Shaping a Nanobody to a Phage Tail Assembly Chaperone

An arginine, the first of an adjacent pair in a loop, marks the site addressed here on a phage tail assembly chaperone protein from Cohaesibacter. Its long side chain offers both a positive charge and a surface to pack against. All structures and effects on binding are computed, not measured, and may be mistaken.

Target (possibly one domain of the protein): MTLHDKLLRVANSYSEIVSRRLSAVSRQFFNDGQKLLAIEHGATLTCIRYEQAMRDFALNWPEGSEWPSDVDWPSDVPRQSVAKEPA

Starting nanobody: QVQLQESGGGLVQAGGSLRLSCAASGNTLINQPRGWYRQAPGKERELVASIATVTNLNYADSVKGRFTISRDNAKNTVYLQMNSLKPEDTAVYYCAADTGGYDYDDYYDEVRFDYWGQGTQVTVSS

The predicted pose of the binder on its target:
Amino acid sequence: MTLHDKLLRVANSYSEIVSRRLSAVSRQFFNDGQKLLAIEHGATLTCIRYEQAMRDFALNWPEGSEWPSDVDWPSDVPRQSVAKEPA
Amino acid sequence: QVQLQESGGGLVQAGGSLRLSCAASGNTLINQPRGWYRQAPGKERELVASIATVTNLNYADSVKGRFTISRDNAKNTVYLQMNSLKPEDTAVYYCAADTGGYDYDDYYDEVRFDYWGQGTQVTVSS
């Protein structure tokens, strides 16, 4: 998966979890309601900006919700425990 | 249905500090944008601070460096720490939430807050 694909995978998952349109998620994370749609249609960000966005999604991920299993959690963001780990 | 409850307002001397709290009920507000507005007598309501994500914060120029917005998702609560208070900060402070799901947000990005608290009075004496 490219960074582009990973970001879109995470953004769409967030959109579903919180029941917000992708344009609203785009406004929330990028201050631009059309940013994520533009990325879907081939707009690019630098690798640094993609990684910053991934960190921001991780830092704001809803507690108790699953992160997409096909995308690595950002290594520099502390992982909140999902309540799936038995003692 | 969303309810917002402000607390922490009151009377304070100039140079003092207050911390406002805005507790929200409703699961649709988890990690949603929140904000603080204020309205002084005879003036229009103005944005004071907003938090869309932990790294996406906005402040009115008049409060930058003095006020800090933060959130505690476990308590579904947003805070406004107000330091170095001045008499011109005297106003009713309202918290607001963007609960928007799918509607016409695409065309009106400027006004997204659709739920409001009843307000808490902050009075700063000289």
């Amino acid at each position: 998966m490219t960074l582009h694909d990973k970001l879109l995978r995470v953004a769409n998952s967030y959109s579903e979890i919180v029941s917000r349109r992708l344009s609203a998620v785009s406004r929330q994370f990028f201050n631009d309601g059309q940013k994520l749609l533009a990325i879907e249609h081939g707009a690019t960000l630098t690798c640094i900006r993609y990684e910053q966005a991934m960190r921001d999604f991780a830092l704001n991920w809803p507690e108790g919700s699953e992160w997409p299993s096909d995308v690595d959690w950002p290594s520099d963001v502390p992982r909140q425990s999902v309540a799936k780990e038995p003692a | 249905q969303v309810q917002l409850q402000e607390s922490g307002g009151g009377l304070v001397q100039a140079g003092g500090s207050l911390r406002l709290s805005c507790a929200a009920s409703g699961n649709t507000l988890i990690n949603q944008p929140r904000g603080w507005y204020r309205q002084a007598p005879g003036k229009e309501r103005e944005l004071v601070a907003s938090i869309a994500t932990v790294t996406n914060l906005n402040y009115a120029d008049s409060v930058k460096g003095r006020f800090t917005i933060s959130r505690d998702n476990a308590k579904n609560t947003v805070y406004l720490q107000m330091n170095s208070l001045k008499p011109e900060d005297t106003a009713v402070y309202y918290c607001a939430a963007d609960t928007g799901g799918y509607d016409y947000d695409d065309y009106y990005d400027e006004v997204r807050f659709d739920y409001w608290g009843q307000g808490t009075q902050v009075t700063v004496s000289s």

Numbering runs sequentially along each chain and follows no antibody scheme. Changes are always in the nanobody, whose binding loops are CDR1, CDR2 and CDR3; target residues are identified as such. Each candidate is built from and compared with the reference, the best design so far, initially the starting nanobody.

Candidate 1. D98→W + R112→D alters CDR3, where D98 holds target R20 by a salt bridge and a backbone hydrogen bond, and R112 grazes target R27. The candidate ranks far lower, with no reliable binding pose. Tryptophan cannot replace the charge pairing with R20, a plausible cause, although the two changes are not separated.

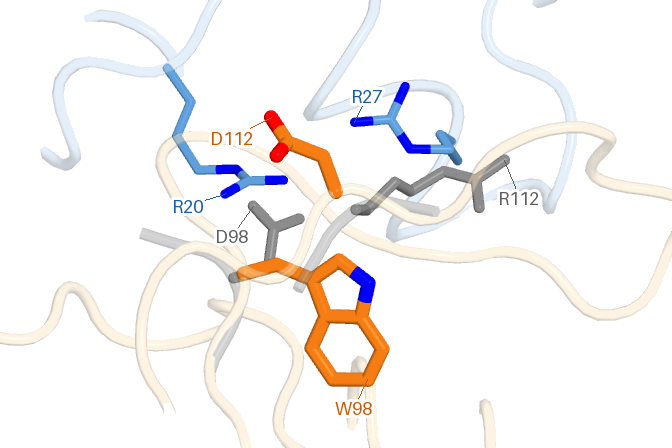
D98→W + R112→D laid onto the reference pose, with old side chains in gray, new ones in orange and target R20 and R27 in blue. In every panel, a dashed line is a polar contact in that particular model; the description keeps to bonds found in a majority of the models.

Candidate 2. P33→D + N56→S + D103→Y reaches all three loops. P33 packs against target R20 and Q28, N56 hydrogen-bonds to target N31 and the Q28 backbone, and the D103 backbone bonds to target R21. The calculation strongly disfavors the combination and cannot place it confidently. Losing proline's rigid, nonpolar ring may matter, as may shortening N56.

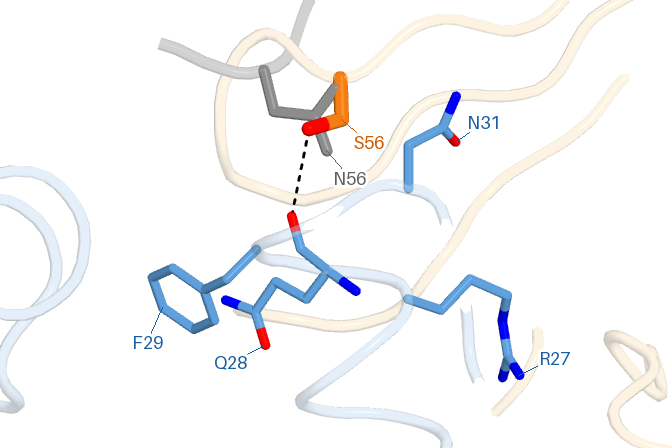
N56→S near target R27, Q28, F29 and N31.

Candidate 3. G100→W + Y102→W + D109→Q changes loosely engaged CDR3 positions: G100 brushes target R20, D109 brushes target R27 and G33, and Y102 has no lasting partner. This design ranks lower. W100 only skims target R20 and A24, W102 finds no partner, and Q109 behaves like the aspartate. The contacts do not explain the decline.

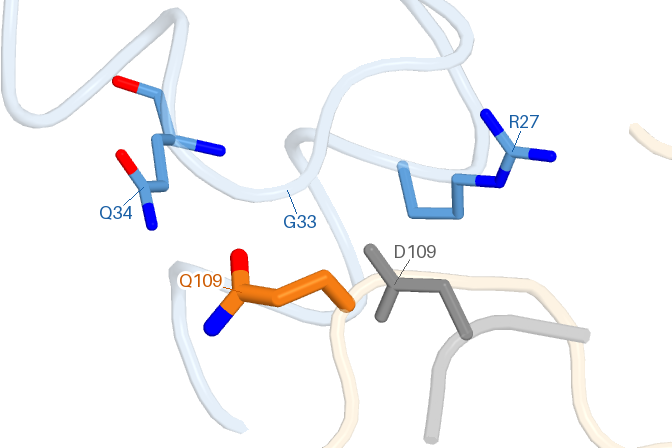
D109→Q beside target R27, G33 and Q34.

Candidate 4. N31→D + P33→K + D105→L involves a well-connected part of CDR1. Binder N31 hydrogen-bonds to target Y14, Q28 and N60 and rests on P62; P33 lies against target R20 and Q28; in CDR3, D105 forms a salt bridge with target R27. The ranking falls far lower, and no dependable pose emerges. Aspartate lacks asparagine's side-chain hydrogen-bond donor, and lysine brings positive charge toward R20; either could be costly.

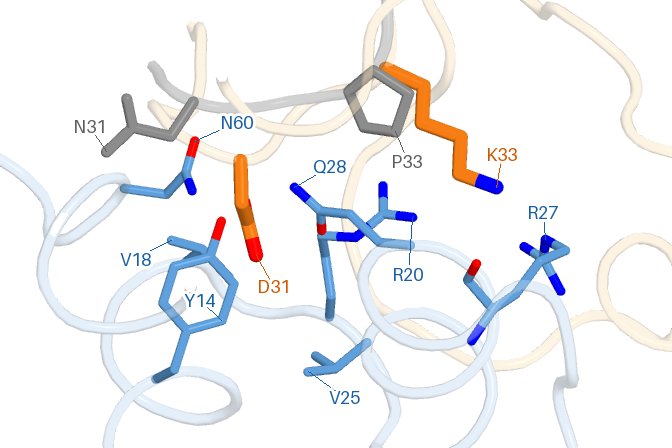
N31→D + P33→K laid onto the reference pose, near target Y14, R20, Q28 and N60.

Candidate 5. Q32→D + V54→T + D106→Y again spans the three loops. Q32 lightly touches target R20 and Q28. V54 packs on target L59 and N60, with a backbone bond to N60, while D106 pairs with target R21 and hydrogen-bonds to S23. The ranking is about level, so the reference stays. Binder D32 gains a salt bridge to R20 and T54 an added hydrogen bond to N60, but Y106 merely grazes target Q34. Gains and losses may cancel.

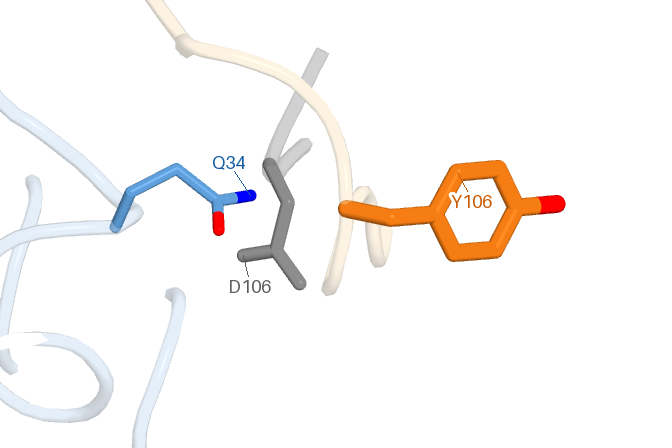
D106→Y near target Q34, with the old binder laid onto the new pose.

Candidate 6. T53→K + T55→M lengthens two CDR2 side chains. T53 nestles against target Q28, F29 and N60, and T55 hydrogen-bonds to target D56. The pair is heavily disfavored, leaving no credible pose. Lysine may be too long for the space threonine fills, and methionine lacks a hydroxyl for D56.

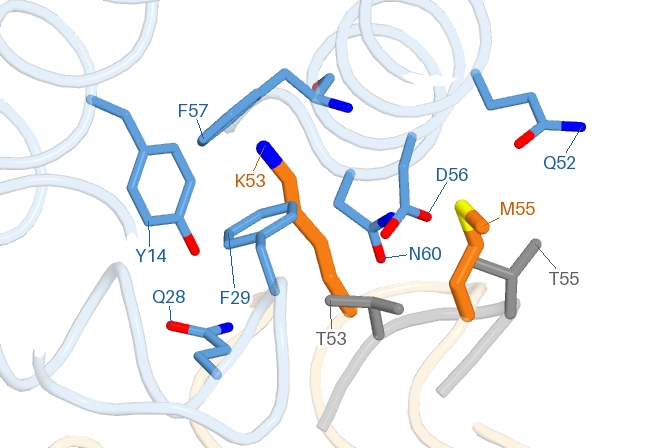
T53→K + T55→M laid onto the reference pose, near target Q28, F29, D56 and N60.

Candidate 7. Q32→H + Y102→E replaces a glutamine in faint contact with target R20 and Q28 and an unengaged tyrosine. The calculation shows no real preference, and neither change is kept. H32 packs on R20, while E102 only brushes target R21, forming no salt bridge despite its complementary charge.

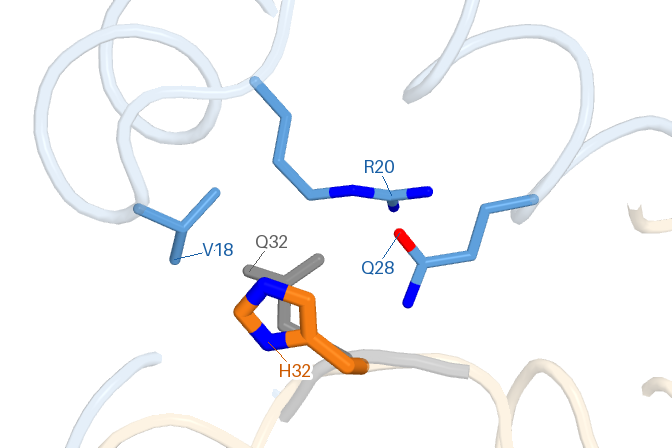
Q32→H beside target V18, R20 and Q28.

Candidate 8. Q32→L + R112→Y puts hydrophobic groups at the margins, where Q32 skims target R20 and Q28 and R112 skims target R27. The result ranks about even with the reference, which is retained. L32 packs on R20, and Y112 remains peripheral. Since this candidate keeps its pose without R112, suspicion in candidate 1 shifts toward D98→W.

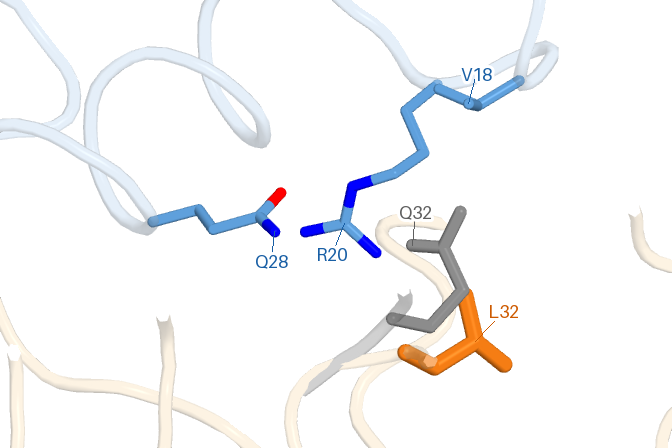
Q32→L beside target V18, R20 and Q28.

Candidate 9. G101→I + D109→R acts on CDR3, where G101 has no steady partner and D109 just reaches target R27 and G33. The candidate ranks higher and becomes the reference. R109 forms a salt bridge with target D32, bonds backbone to backbone with G33, and both hydrogen-bonds to and packs on Q34. I101 only grazes target S19 and R21. Elsewhere, I30 meets target V18, and the G100 and D105 backbones bond to target R21 and R27, respectively. A positive charge near D32 probably helps, though I101 may also shape the loop.

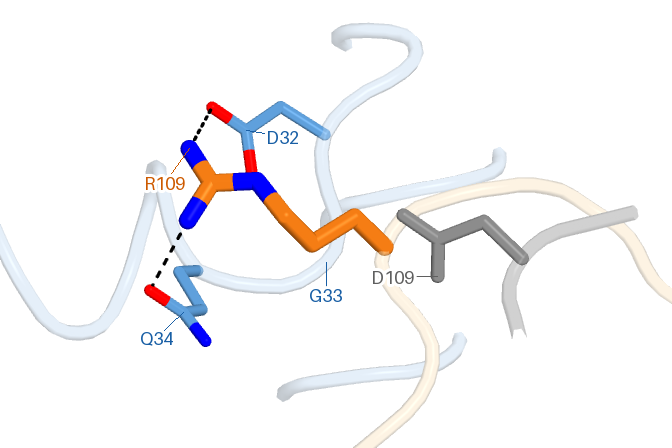
D109→R by target D32, G33 and Q34, with the old binder laid onto the new pose.

Candidate 10. A52→V + D105→Q enlarges a CDR2 residue that packs on target Q28 and bonds to it through the backbone, and neutralizes an aspartate that holds target R27 by a salt bridge and a backbone bond. The calculation strongly favors the pair, and both changes carry forward. V52 keeps alanine's contacts, Q105 keeps only the backbone bond, and Y108 now packs on R27. Meanwhile T53 and N56 lose contacts with Q28, and T55 loses its bond to target D56. The contacts poorly explain so large a gain; valine may fit more snugly, and the salt bridge at 105 appears dispensable.

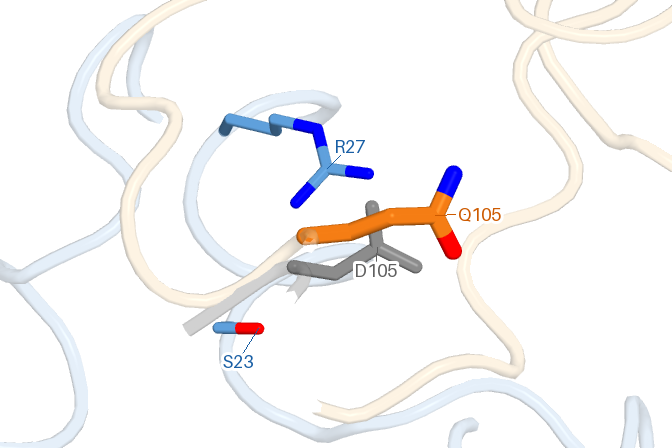
D105→Q beside target S23 and R27.

Candidate 11. D98→T + G100→H changes an aspartate now bridging both target R20 and R27, and a glycine bonded backbone to backbone with target R21. This version ranks far lower and has no trustworthy pose. Threonine removes the charge shared by the arginines, and histidine may crowd the close approach that glycine allows.

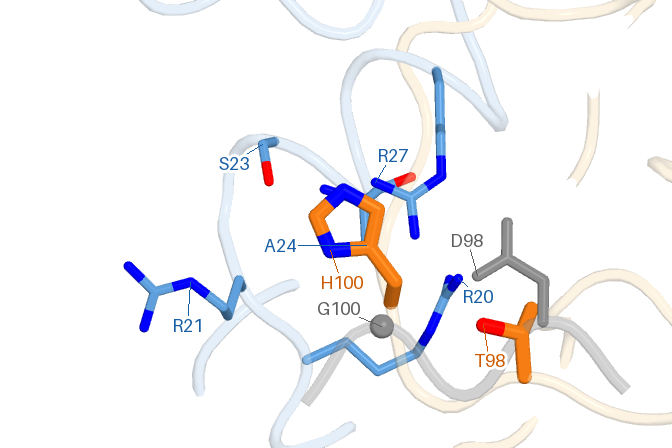
D98→T + G100→H laid onto the reference pose, near target R20, R21, A24 and R27.

Candidate 12. Q32→H + E110→G + R112→A adds a ring in CDR1 and trims CDR3. Q32 now packs on target R20, E110 grazes target R27 and N31, and R112 has no stable contact. The set is favored and becomes the reference. H32 packs on target V18 and R20 and hydrogen-bonds to the V18 backbone. The G110 backbone bonds to R27, which A112 just touches. Q105 shifts its R27 bond from backbone to side chain, Y108 trades R27 packing for a backbone bond with target G33, and P33 gains packing on R20 as D106 loses it on target R21. Histidine brought no net gain in candidate 7, so its value may depend on the surrounding changes.

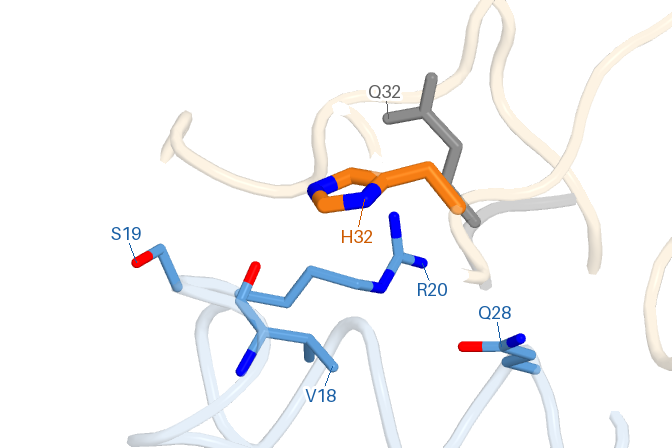
Q32→H near target V18, S19, R20 and Q28.

Candidate 13. I30→D + H32→V alters CDR1, where I30 rests on target P62 and H32 engages target V18 and R20. The design ranks lower. D30 finds no steady partner, and V32 scarcely reaches R20. Binder N31, P33 and G100 also lose contacts, despite gains that include a salt bridge from D103 to target R21. Charge probably suits the nonpolar P62 poorly, and valine lacks histidine's reach and polarity.

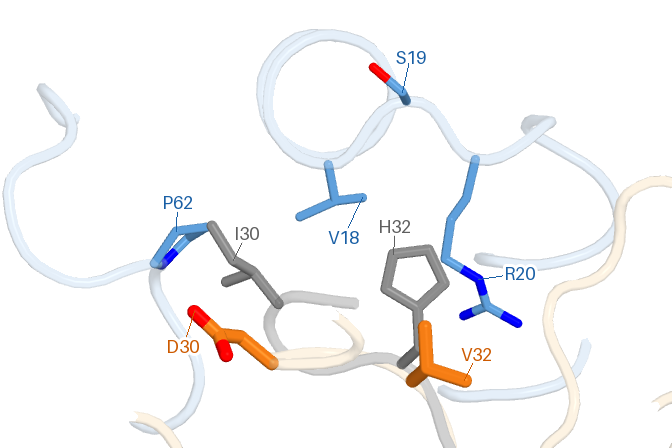
I30→D + H32→V near target V18, R20 and P62.

Candidate 14. T53→Q + G100→Q places glutamine at two close approaches, T53 against target Q28, F29 and N60, and G100 against the target R21 backbone. It is strongly disfavored, with no convincing pose. Either site may lack room for the longer side chain.

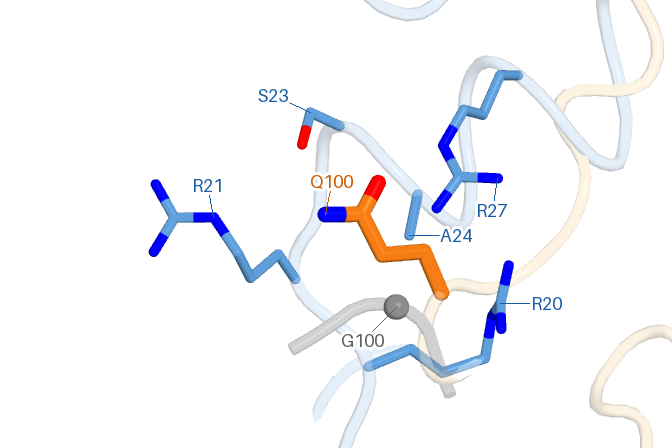
G100→Q laid onto the reference pose, near target R20, R21, S23 and A24.

Candidate 15. T53→Q + D106→L + Y107→L combines the same CDR2 change with two leucines. D106 pairs with target R21 and hydrogen-bonds to S23 and Q34, while Y107 packs on target Q34. The ranking is far lower and the pose unresolved. Leucine cannot reproduce aspartate's polar contacts, but candidate 5 tolerated their loss on an earlier reference, making T53→Q a reasonable suspect.

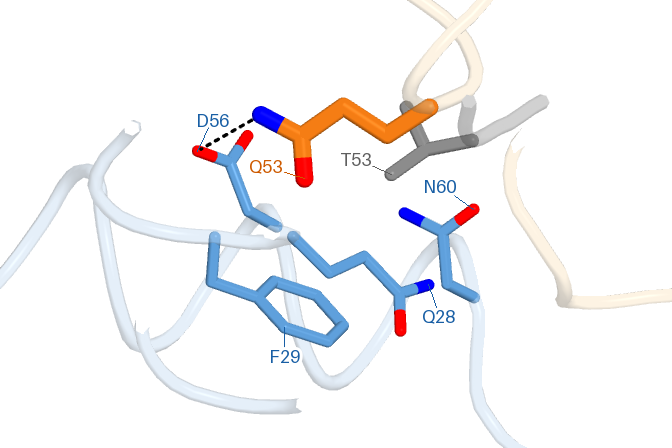
T53→Q among target Q28, F29, D56 and N60.

Candidate 16. T53→R + D103→V replaces the threonine lying against target Q28, F29 and N60 and an aspartate that now only brushes target R21. The calculation strongly disfavors it and settles on no pose. Lysine, glutamine and arginine at 53 all accompany this result, suggesting a tight space, though none is tested alone.

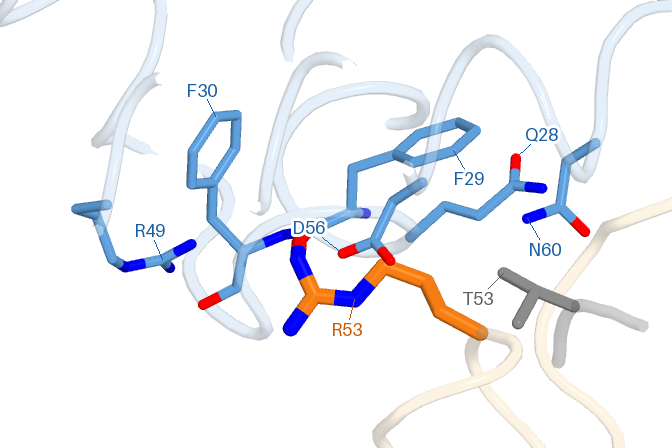
T53→R near target Q28, F29, D56 and N60.

Candidate 17. Y102→S + G110→L shrinks a residue that skims target R21 and enlarges one whose backbone bonds to target R27. This candidate ranks far lower. S102 has no partner, and L110 loses the bond, only grazing target R27, Q28 and N31. Q105 also loses its bond to R27, and D106 its salt bridge to R21 and bond to target S23. Leucine may disturb a loop shape that glycine permits.

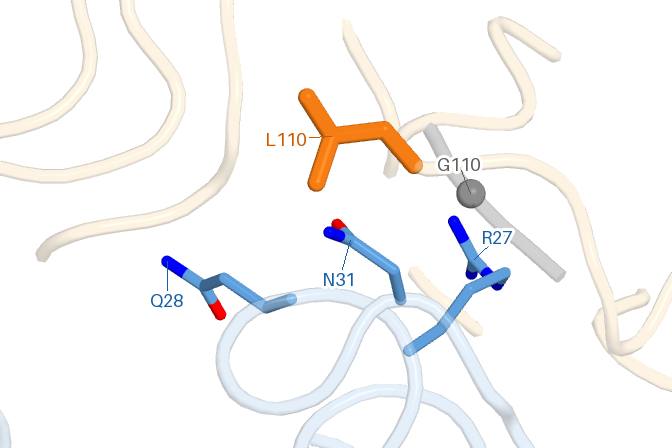
G110→L near target R27, Q28 and N31.

Candidate 18. D98→L + Y108→N replaces the partner of target R20 and R27 and a tyrosine whose backbone bonds to target G33. The pair is heavily disfavored and cannot be placed reliably. Asparagine could in principle keep a backbone bond, so the lost negative charge is the likelier cause, consistent with candidates 1 and 11.

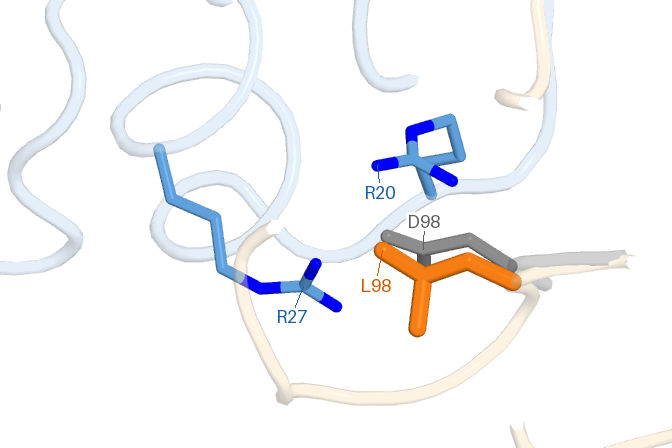
D98→L laid onto the reference pose, beside target R20 and R27.

The best design is candidate 12, which carries Q32→H + A52→V + G101→I + D105→Q + D109→R + E110→G + R112→A. It ranks far higher than the start, and its interface is predicted with confidence.

Final nanobody: QVQLQESGGGLVQAGGSLRLSCAASGNTLINHPRGWYRQAPGKERELVASIVTVTNLNYADSVKGRFTISRDNAKNTVYLQMNSLKPEDTAVYYCAADTGIYDYQDYYRGVAFDYWGQGTQVTVSS

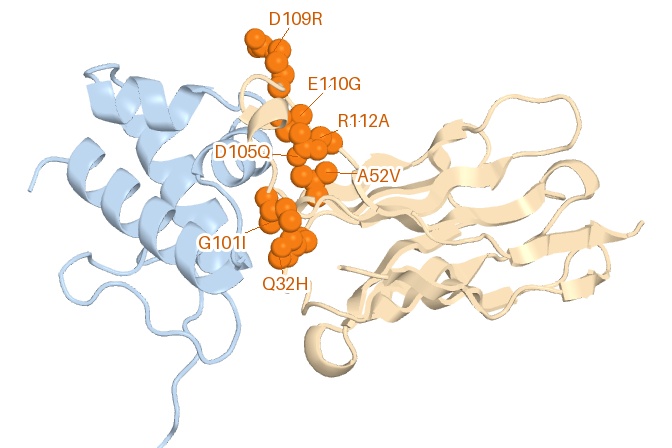
The final complex, with the target in pale blue, the binder in pale orange and side chains that differ from the start as orange spheres.

For this target, the predictions favor a negative charge at binder position 98 to meet target R20 and R27, and a compact threonine at 53 against target Q28, F29 and N60, flanked by V52 and V54. In CDR1, they favor nonpolar I30 on target P62, the N31 amide toward target N60, H32 against target V18 and R20, and P33 on target R20 and Q28.

In CDR3, glycines at 100 and 110 appear to let the backbone approach target R21 and R27. Neutral Q105 suffices for R27, and D106 complements target R21 and S23, though it may be replaceable. Y107, Y108 and R109 follow the target loop from D32 to Q34, where R109 ultimately bonds through its backbone. The calculation disfavors designs that remove the charge at 98, lengthen 53, replace P33 with a charged residue or add bulk at 100 or 110. Because every candidate combines changes, each of these preferences remains an inference.